Engineer: How does a small helical protein grip a site made largely of loops, where aromatic and methionine side chains lie among acidic groups and exposed backbone? Our target is a carbohydrate-binding domain-containing protein from Bacteroidales.

The target sequence is: MHLFRLTAASCNPLATNQIIIVIMDIERILKTRENAIYYGIGEYQKDCFGWVGGNAPACFDDKYLSDKDNLYFYLTFQNPLNPNKQISIFTPEFDVALEYNTYPDCKLLLVEHELSSQSKSDRYKHPEIDEIYSIYEMSTEKDMPEKNCAIKFGGNVMPIQWGLDNDGKVVKDGNSFIFQINEICMKDISVFMAGCIYVYGKIEGNKVTNPFVAYWEYS

The starting 69-residue minibinder is: SKMKKVEQQEKNKREIFDFYKKAGNKKKLKRFLKVDIHQLKQLLARGIKSEADEIFYKVLIKNIGLVLS

Modelled complex:
């Protein structure tokens, strides 16, 4: 039996009683790392702020994300440390993402932004993703290195490439692991070859600043 | 436990590969070759320094050969 958060992680923007005061213990998830927040995917829910595939959040309709690379939307979810914000991940096409998959040259883009529903525009829709799934918080519990989940926020980083230590320089530069995305848990989506995306940032007091995608791995 | 995670991901990678091979999806199949070559380059750049590295090198060469067949 694992500790469950008292707050519901429902993605229903039409019901304000489902915007739950998140009781966060940043100490246990990002400092001691004895706990992690685990996310799953399910049938798409139109009124939530977490999804993989489909169109990007509408707040991107008028924004330029890159002047050199075509970027495509991958996923978004509500920031568990600041529930008034969303985290969105964009990727260039596969060959560029692969060539530039390691810190400091990783070209996956993370944007933290105000809550926004899915756009009606397919401007950033990923051409290789036909599906859309909602992302929902399953639990906050003891960090379990072998637990498969769509997103693990906090806890200890779990690399999938044995022996390559892709995080050495990013840690040396003073960044800490924040969360990882595990594509193996994304059903039929296969943009990163069932790999994992690793987000790092700086832990300053009770918040994370400057989160970014540090690297991604494949088997 | 790290070995069990690697083994499970290798199994899932093989299932996805077989799915795309049966479907004739040449673009996705070429990606398996691209990632294996990319990983080999990373290993060689770091250096083969242990018996585990040698085993890993041999696995990559075998996997590249399987994709090319």
């Amino acid at each position: 039996m694992h500790l469950f958060r008292l707050t519901a992680a429902s993605c229903n923007p039409l019901a304000t009683n489902q915007i739950i005061i998140v009781i966060m213990d940043i100490e246990r998830i990002l400092k001691t790392r004895e706990n992690a927040i685990y996310y799953g995917i399910g049938e798409y829910q139109k009124d939530c702020f977490g999804w993989v595939g489909g169109n990007a959040p509408a707040c991107f309709d008028d924004k330029y994300l890159s002047d050199k690379d075509n970027l495509y939307f991958y996923l978004t979810f509500q920031n568990p440390l600041n529930p008034n914000k969303q985290i969105s991940i964009f990727t260039p096409e596969f060959d560029v993402a692969l060539e530039y998959n390691t810190y400091p040259d990783c070209k996956l883009l993370l944007v933290e932004h105000e809550l926004s529903s899915q756009s009606k525009s397919d401007r950033y829709k990923h051409p290789e993703i036909d599906e859309i799934y909602s992302i929902y918080e399953m639990s906050t519990e003891k960090d379990m290195p072998e637990k498969n989940c769509a997103i693990k926020f906090g806890g200890n980083v779990m690399p999938i490439q044995w022996g390559l230590d892709n995080d050495g320089k990013v840690v040396k530069d003073g960044n800490s692991f924040i969360f990882q995305i595990n594509e193996i848990c994304m059903k039929d989506i296969s943009v990163f070859m069932a790999g994992c995306i690793y987000v790092y940032g700086k832990i300053e007091g009770n918040k994370v600043t400057n989160p970014f995608v540090a690297y991604w791995e494949y088997s | 436990s790290k070995m069990k995670k690697v083994e499970q991901q290798e199994k899932n990678k093989r299932e996805i590969f077989d799915f795309y091979k049966k479907a004739g999806n040449k673009k996705k199949l070429k990606r398996f070759l691209k990632v294996d070559i990319h990983q080999l380059k990373q290993l060689l750049a770091r250096g083969i320094k242990s018996e585990a590295d040698e085993i890993f090198y041999k696995v990559l060469i075998k996997n590249i050969g399987l994709v090319l067949s």

Analyst: It has to cover nonpolar surface while satisfying the polar groups nearby. All structures here are models, and the binding effects are predicted from them, not measured. Residues we number below 70 are the binder's, and higher ones are the target's. Each trial is compared with the parent sequence, the best design so far.

Engineer: Were the binder to carry K5R, K28R, R31N and Q39D, how would it fare?

Analyst: Likely worse, so the parent sequence stays. On helix 2, positions 28 and 31 both lose salt bridges to target Glu128, a plausible cause. Asp39 still touches Tyr218, while Arg5 on helix 1 trades a hydrogen bond with Asn148 for one with the Pro145 backbone.

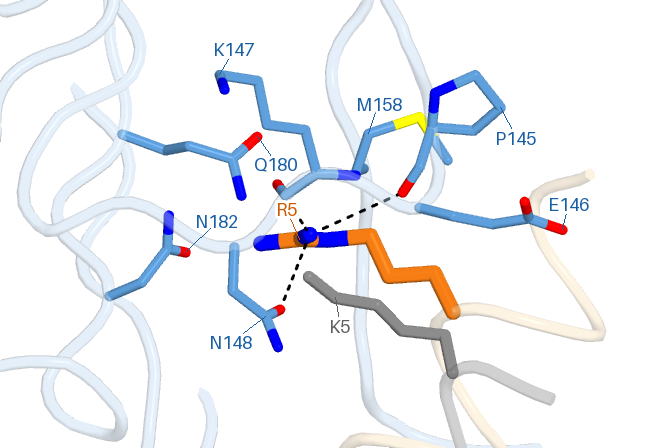
K5R near target Pro145, Asn148 and Met158, with the old side chain gray, the new one orange and target residues blue. Here and below, any dashes link polar atoms that lie close in one sampled model; some don't hold up in repeat predictions, and the text doesn't count them.

Engineer: Does the variant with R31K and F56L retain less affinity?

Analyst: No, it is predicted to hold far more, and it becomes the parent sequence. Lys31 keeps arginine's contacts with target Phe94, Met193 and Glu128 and adds a hydrogen bond to the Val191 backbone, so the slimmer side chain may fit better. Position 56 on helix 3 only grazes Trp162 either way. Lys5 also gains contacts with Pro159, Gln161 and Trp162. Neither mutation can take sole credit.

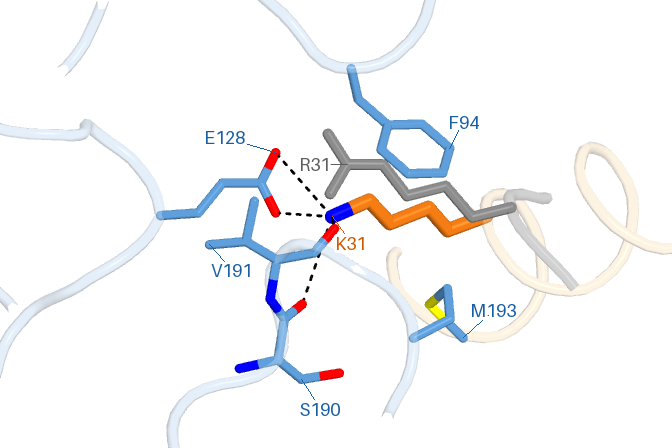
R31K among target Phe94, Glu128, Val191 and Met193.

Engineer: Should I prioritize K5Q with V35A?

Analyst: No, deprioritize it; predicted binding falls sharply. The binder shifts, and Gln5 leaves the target's Pro159 backbone and Trp162 for Glu146 and Met158. Ala35 on helix 2 keeps valine's partners, Phe94, Leu98 and Tyr218, and adds Met193, though it may fill that patch less fully.

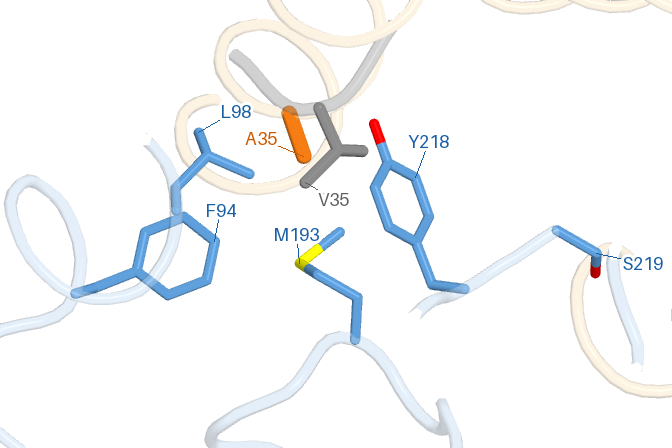
V35A against target Phe94, Leu98, Met193 and Tyr218.

Engineer: Is the variant with K2M and V6L a poorer binder?

Analyst: Yes, it is predicted to be poorer. Both helix 1 positions lie against target Trp162 before and after, so their own contacts do not explain it. Lys5 loses contact with Gln161 and Lys13 its hydrogen bond to Ser219, perhaps because the helix is nudged.

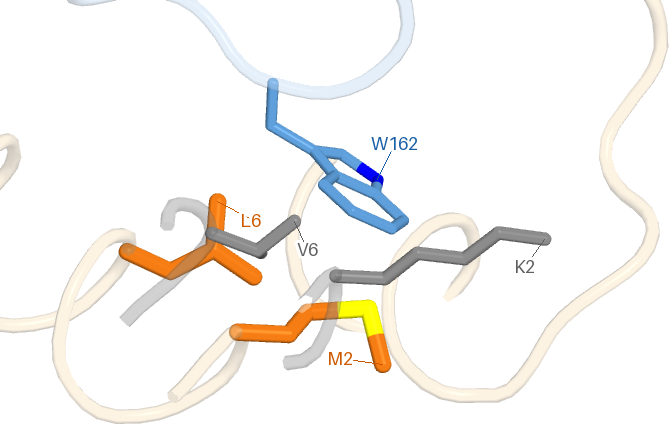
K2M and V6L beside target Trp162.

Engineer: How would the binder fare with K5R, Q9V, K28N and Q42F?

Analyst: Likely far worse. Arg5 stays on target Trp162 but lacks the bond to Pro159, Val9 loses Gln161, and neutral Asn28 gives up the Glu128 salt bridge and Ser190 hydrogen bond. New packing between Phe42 on helix 2 and Leu164 apparently cannot compensate.

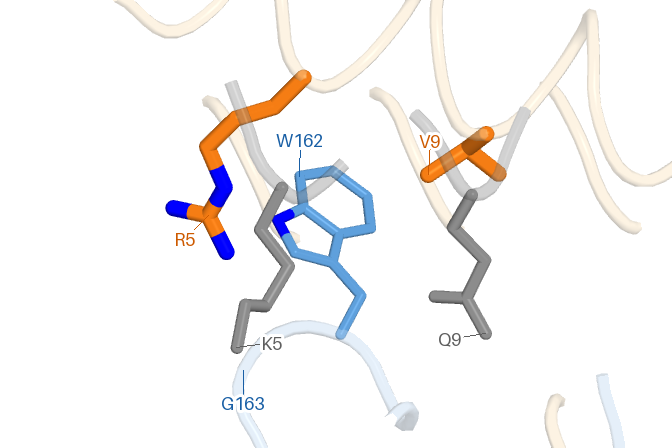
K5R and Q9V near target Trp162 and Gly163, with the old binder laid onto the new pose.

Engineer: Do K2I and F19K leave less affinity?

Analyst: No, predicted affinity rises, and both carry forward. On helix 1, Phe19 has no steady partner, whereas Lys19 forms a salt bridge with target Asp188. Ile2 rests on Trp162 as lysine does. Lys4 also pairs with Glu146, and Gln9 and Asn12 gain hydrogen bonds to Tyr218 and Ser219, so the benefit may be spread along the helix.

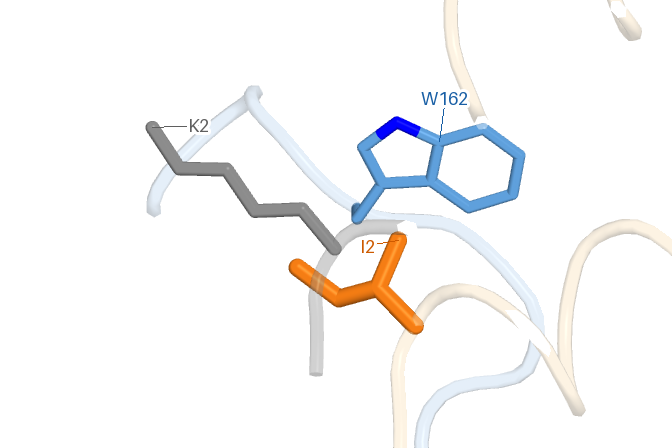
K2I beside target Trp162.

Engineer: Should I prioritize I2E with Q8R?

Analyst: There is no particular reason to; predicted binding is about unchanged, and the parent sequence stays. Glu2 keeps the contact with target Trp162. Arg8 gives an unengaged helix 1 position a salt bridge to Glu146, but exposed ion pairs often earn little against competing water.

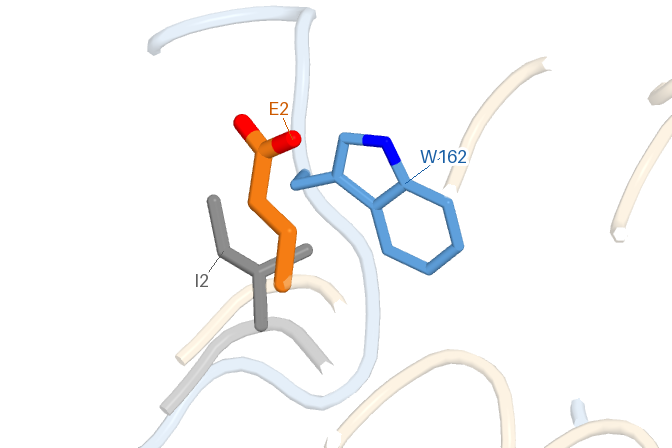
I2E beside target Trp162.

Engineer: Do K5F and L56I make a poorer binder?

Analyst: Yes, far poorer in the predictions. Lys5 donates hydrogen bonds to the target backbone at Pro159 and Gln161. A phenyl ring cannot, and it settles against Glu146, Asn148, Met158 and Ile160 instead. Leu56 leans on Trp162 in the parent sequence, and both mutated positions lose that ring.

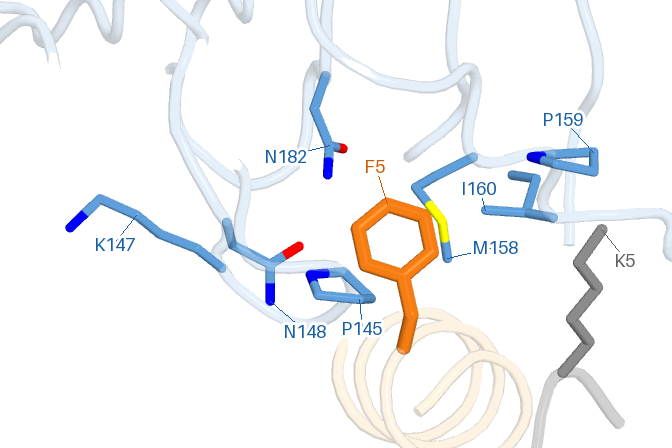
K5F near target Asn148, Met158 and Ile160, with the old binder laid onto the new pose.

Engineer: Were it to carry K5R, K28E, K34R and L56I, how would it fare?

Analyst: Likely far worse. Glu28 puts a negative charge beside target Glu128, probably turning attraction into repulsion. Arg5 reaches Glu146 but forfeits lysine's backbone bonds, and Ile56 only brushes Trp162. Arg34 on helix 2 preserves the salt bridge to Asp95.

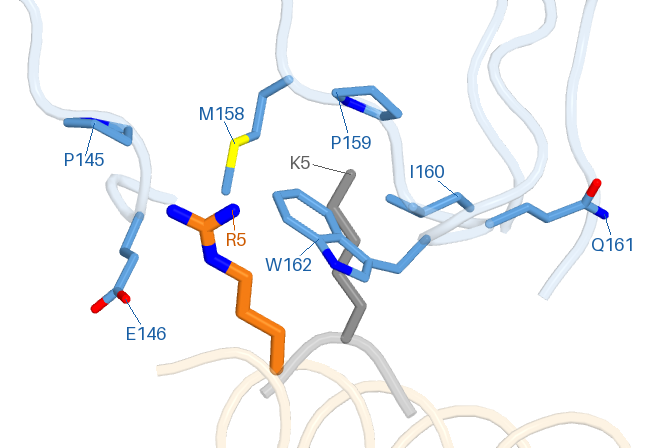
K5R among target Glu146, Met158, Pro159 and Trp162.

Engineer: Does the variant with I2E, E7K, Q9L and D36N retain less affinity?

Analyst: No, it is expected to hold more, and it becomes the parent sequence. Leu9 gives up glutamine's hydrogen bond to target Tyr218, keeps Ser219 and reaches Trp162, whose ring suits a nonpolar neighbor. Glu2 stays on that ring. Positions 7 and 36 have no steady target contact, but removing their negative charges may suit this acidic site. The contributions cannot be separated.

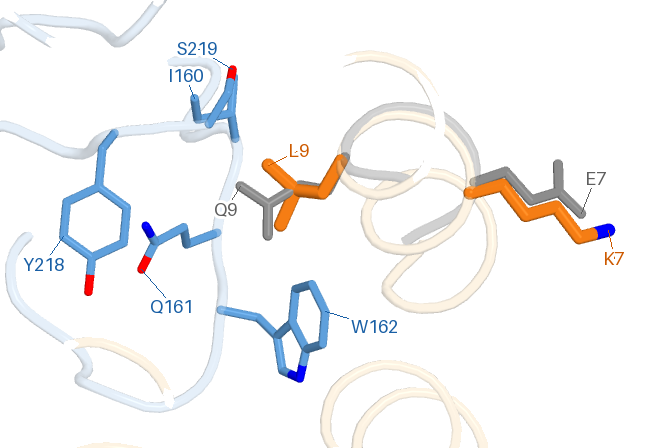
Q9L and E7K, with target Trp162, Tyr218 and Ser219.

Engineer: Should K13E with V35Y be a priority?

Analyst: No; predicted binding falls. Glu13 on helix 1 loses lysine's hydrogen bond to the target's Ser219 backbone, and Leu9 slips off Trp162. Tyr35 keeps valine's partners and adds Leu98, so wider contact there does not rescue the pair.

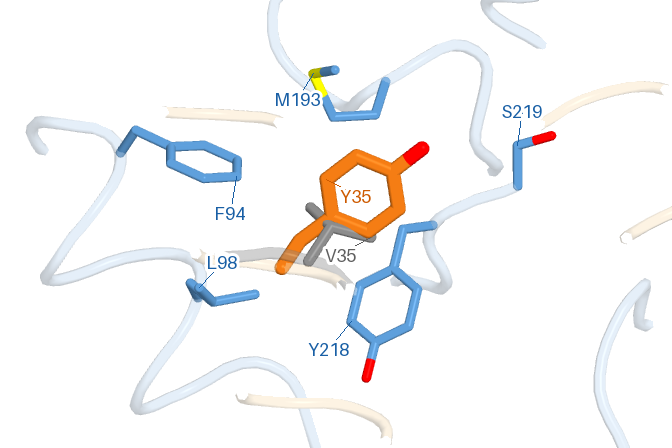
V35Y against target Phe94, Leu98, Met193 and Tyr218.

Engineer: Is the variant with E2D, K4I, Q39N and A52F a poorer binder?

Analyst: Yes, it is modelled as much poorer. The shorter Asp2 loses target Trp162, Ile4 loses the Glu146 salt bridge, and Lys5 loses its backbone bonds. Asn39 adds a hydrogen bond to Gln161, and Phe52 on helix 3 adds Gly163 to alanine's Trp162 contact, but loosening helix 1 seems to outweigh both.

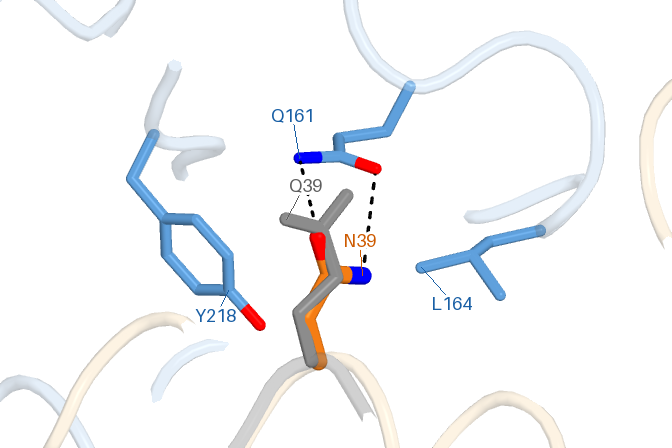
Q39N among target Gln161, Leu164 and Tyr218.

Engineer: How would L9Q, K13M, Y20H and L56F fare together?

Analyst: Likely far worse. Gln9 swaps packing against target Trp162 for a bond to its backbone. Further along helix 1, Met13 and His20 lose hydrogen bonds to Ser219 and Ser190, respectively. Phe56 still meets Trp162, but Lys4 and Lys5 lose their polar links, suggesting a broad disturbance.

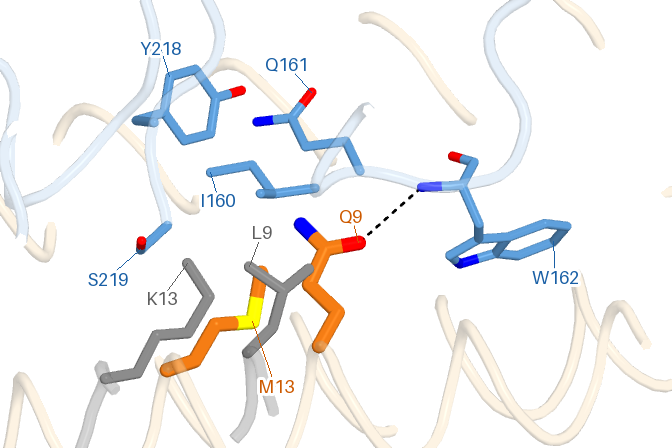
L9Q and K13M near target Gln161, Trp162 and Ser219.

Engineer: Do L9Q, K34E, Q42H and L56E leave less affinity?

Analyst: Yes, far less is predicted. Glu34 now faces target Asp95 with a like charge, His42 loses glutamine's hydrogen bond to Tyr218, and Gln9 hardly reaches the target. Glu56 stays against Trp162, where shielding a carboxylate from water is probably costly.

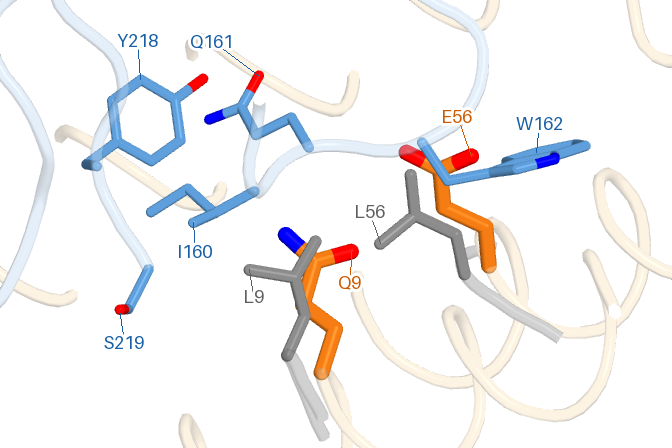
L9Q and L56E, with target Gln161, Trp162 and Tyr218.

Engineer: Should I prioritize L9S, K19L, K31R and F32N?

Analyst: No; predicted binding drops steeply. Small, polar Ser9 loses target Trp162 and Ser219, and Asn32 on helix 2 scarcely reaches Met193, which phenylalanine covers. Arg31 again lacks the bond to Val191. Lys19 only skims Asp188 in this parent sequence, so replacing it may matter less.

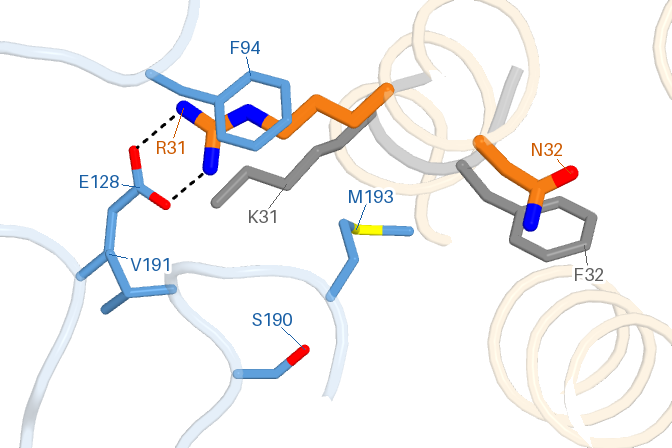
K31R and F32N near target Phe94, Glu128, Val191 and Met193.

Engineer: Which design is best overall?

Analyst: The one carrying K2E, E7K, Q9L, F19K, R31K, D36N and F56L relative to the start. It is predicted to bind far better than the starting design, with a confidently modelled interface.

Its sequence is: SEMKKVKQLEKNKREIFDKYKKAGNKKKLKKFLKVNIHQLKQLLARGIKSEADEILYKVLIKNIGLVLS

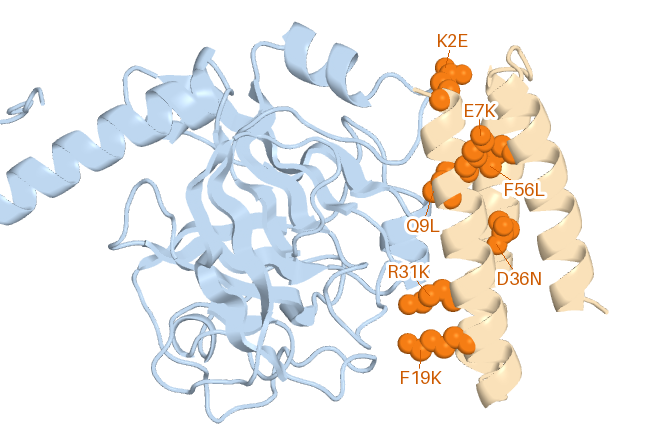
The final complex, with the target pale blue, the binder pale orange and side chains that differ from the start as orange spheres.

Engineer: What does this target want from a binder?

Analyst: Since the mutations come in groups, each preference is an inference. The predictions favor aliphatic side chains around target Trp162, from binder Val6, Leu9 and Leu56, while position 2 is more tolerant. They also favor nonpolar Phe32 on Met193 and compact Val35 among Phe94, Met193 and Tyr218, with His38, Gln39 and Gln42 hydrogen bonding to that tyrosine.

Around these patches, they favor lysines. Binder Lys4 pairs with Glu146, Lys28 and Lys31 with Glu128, and Lys34 with Asp95, while Lys5, Lys13 and Lys31 donate hydrogen bonds to the target backbone. The predictions disfavor designs that put acids at 13, 28 or 34, make 9, 32 or 56 polar, shrink or enlarge Val35, or replace Lys5 or Lys31, even with arginine.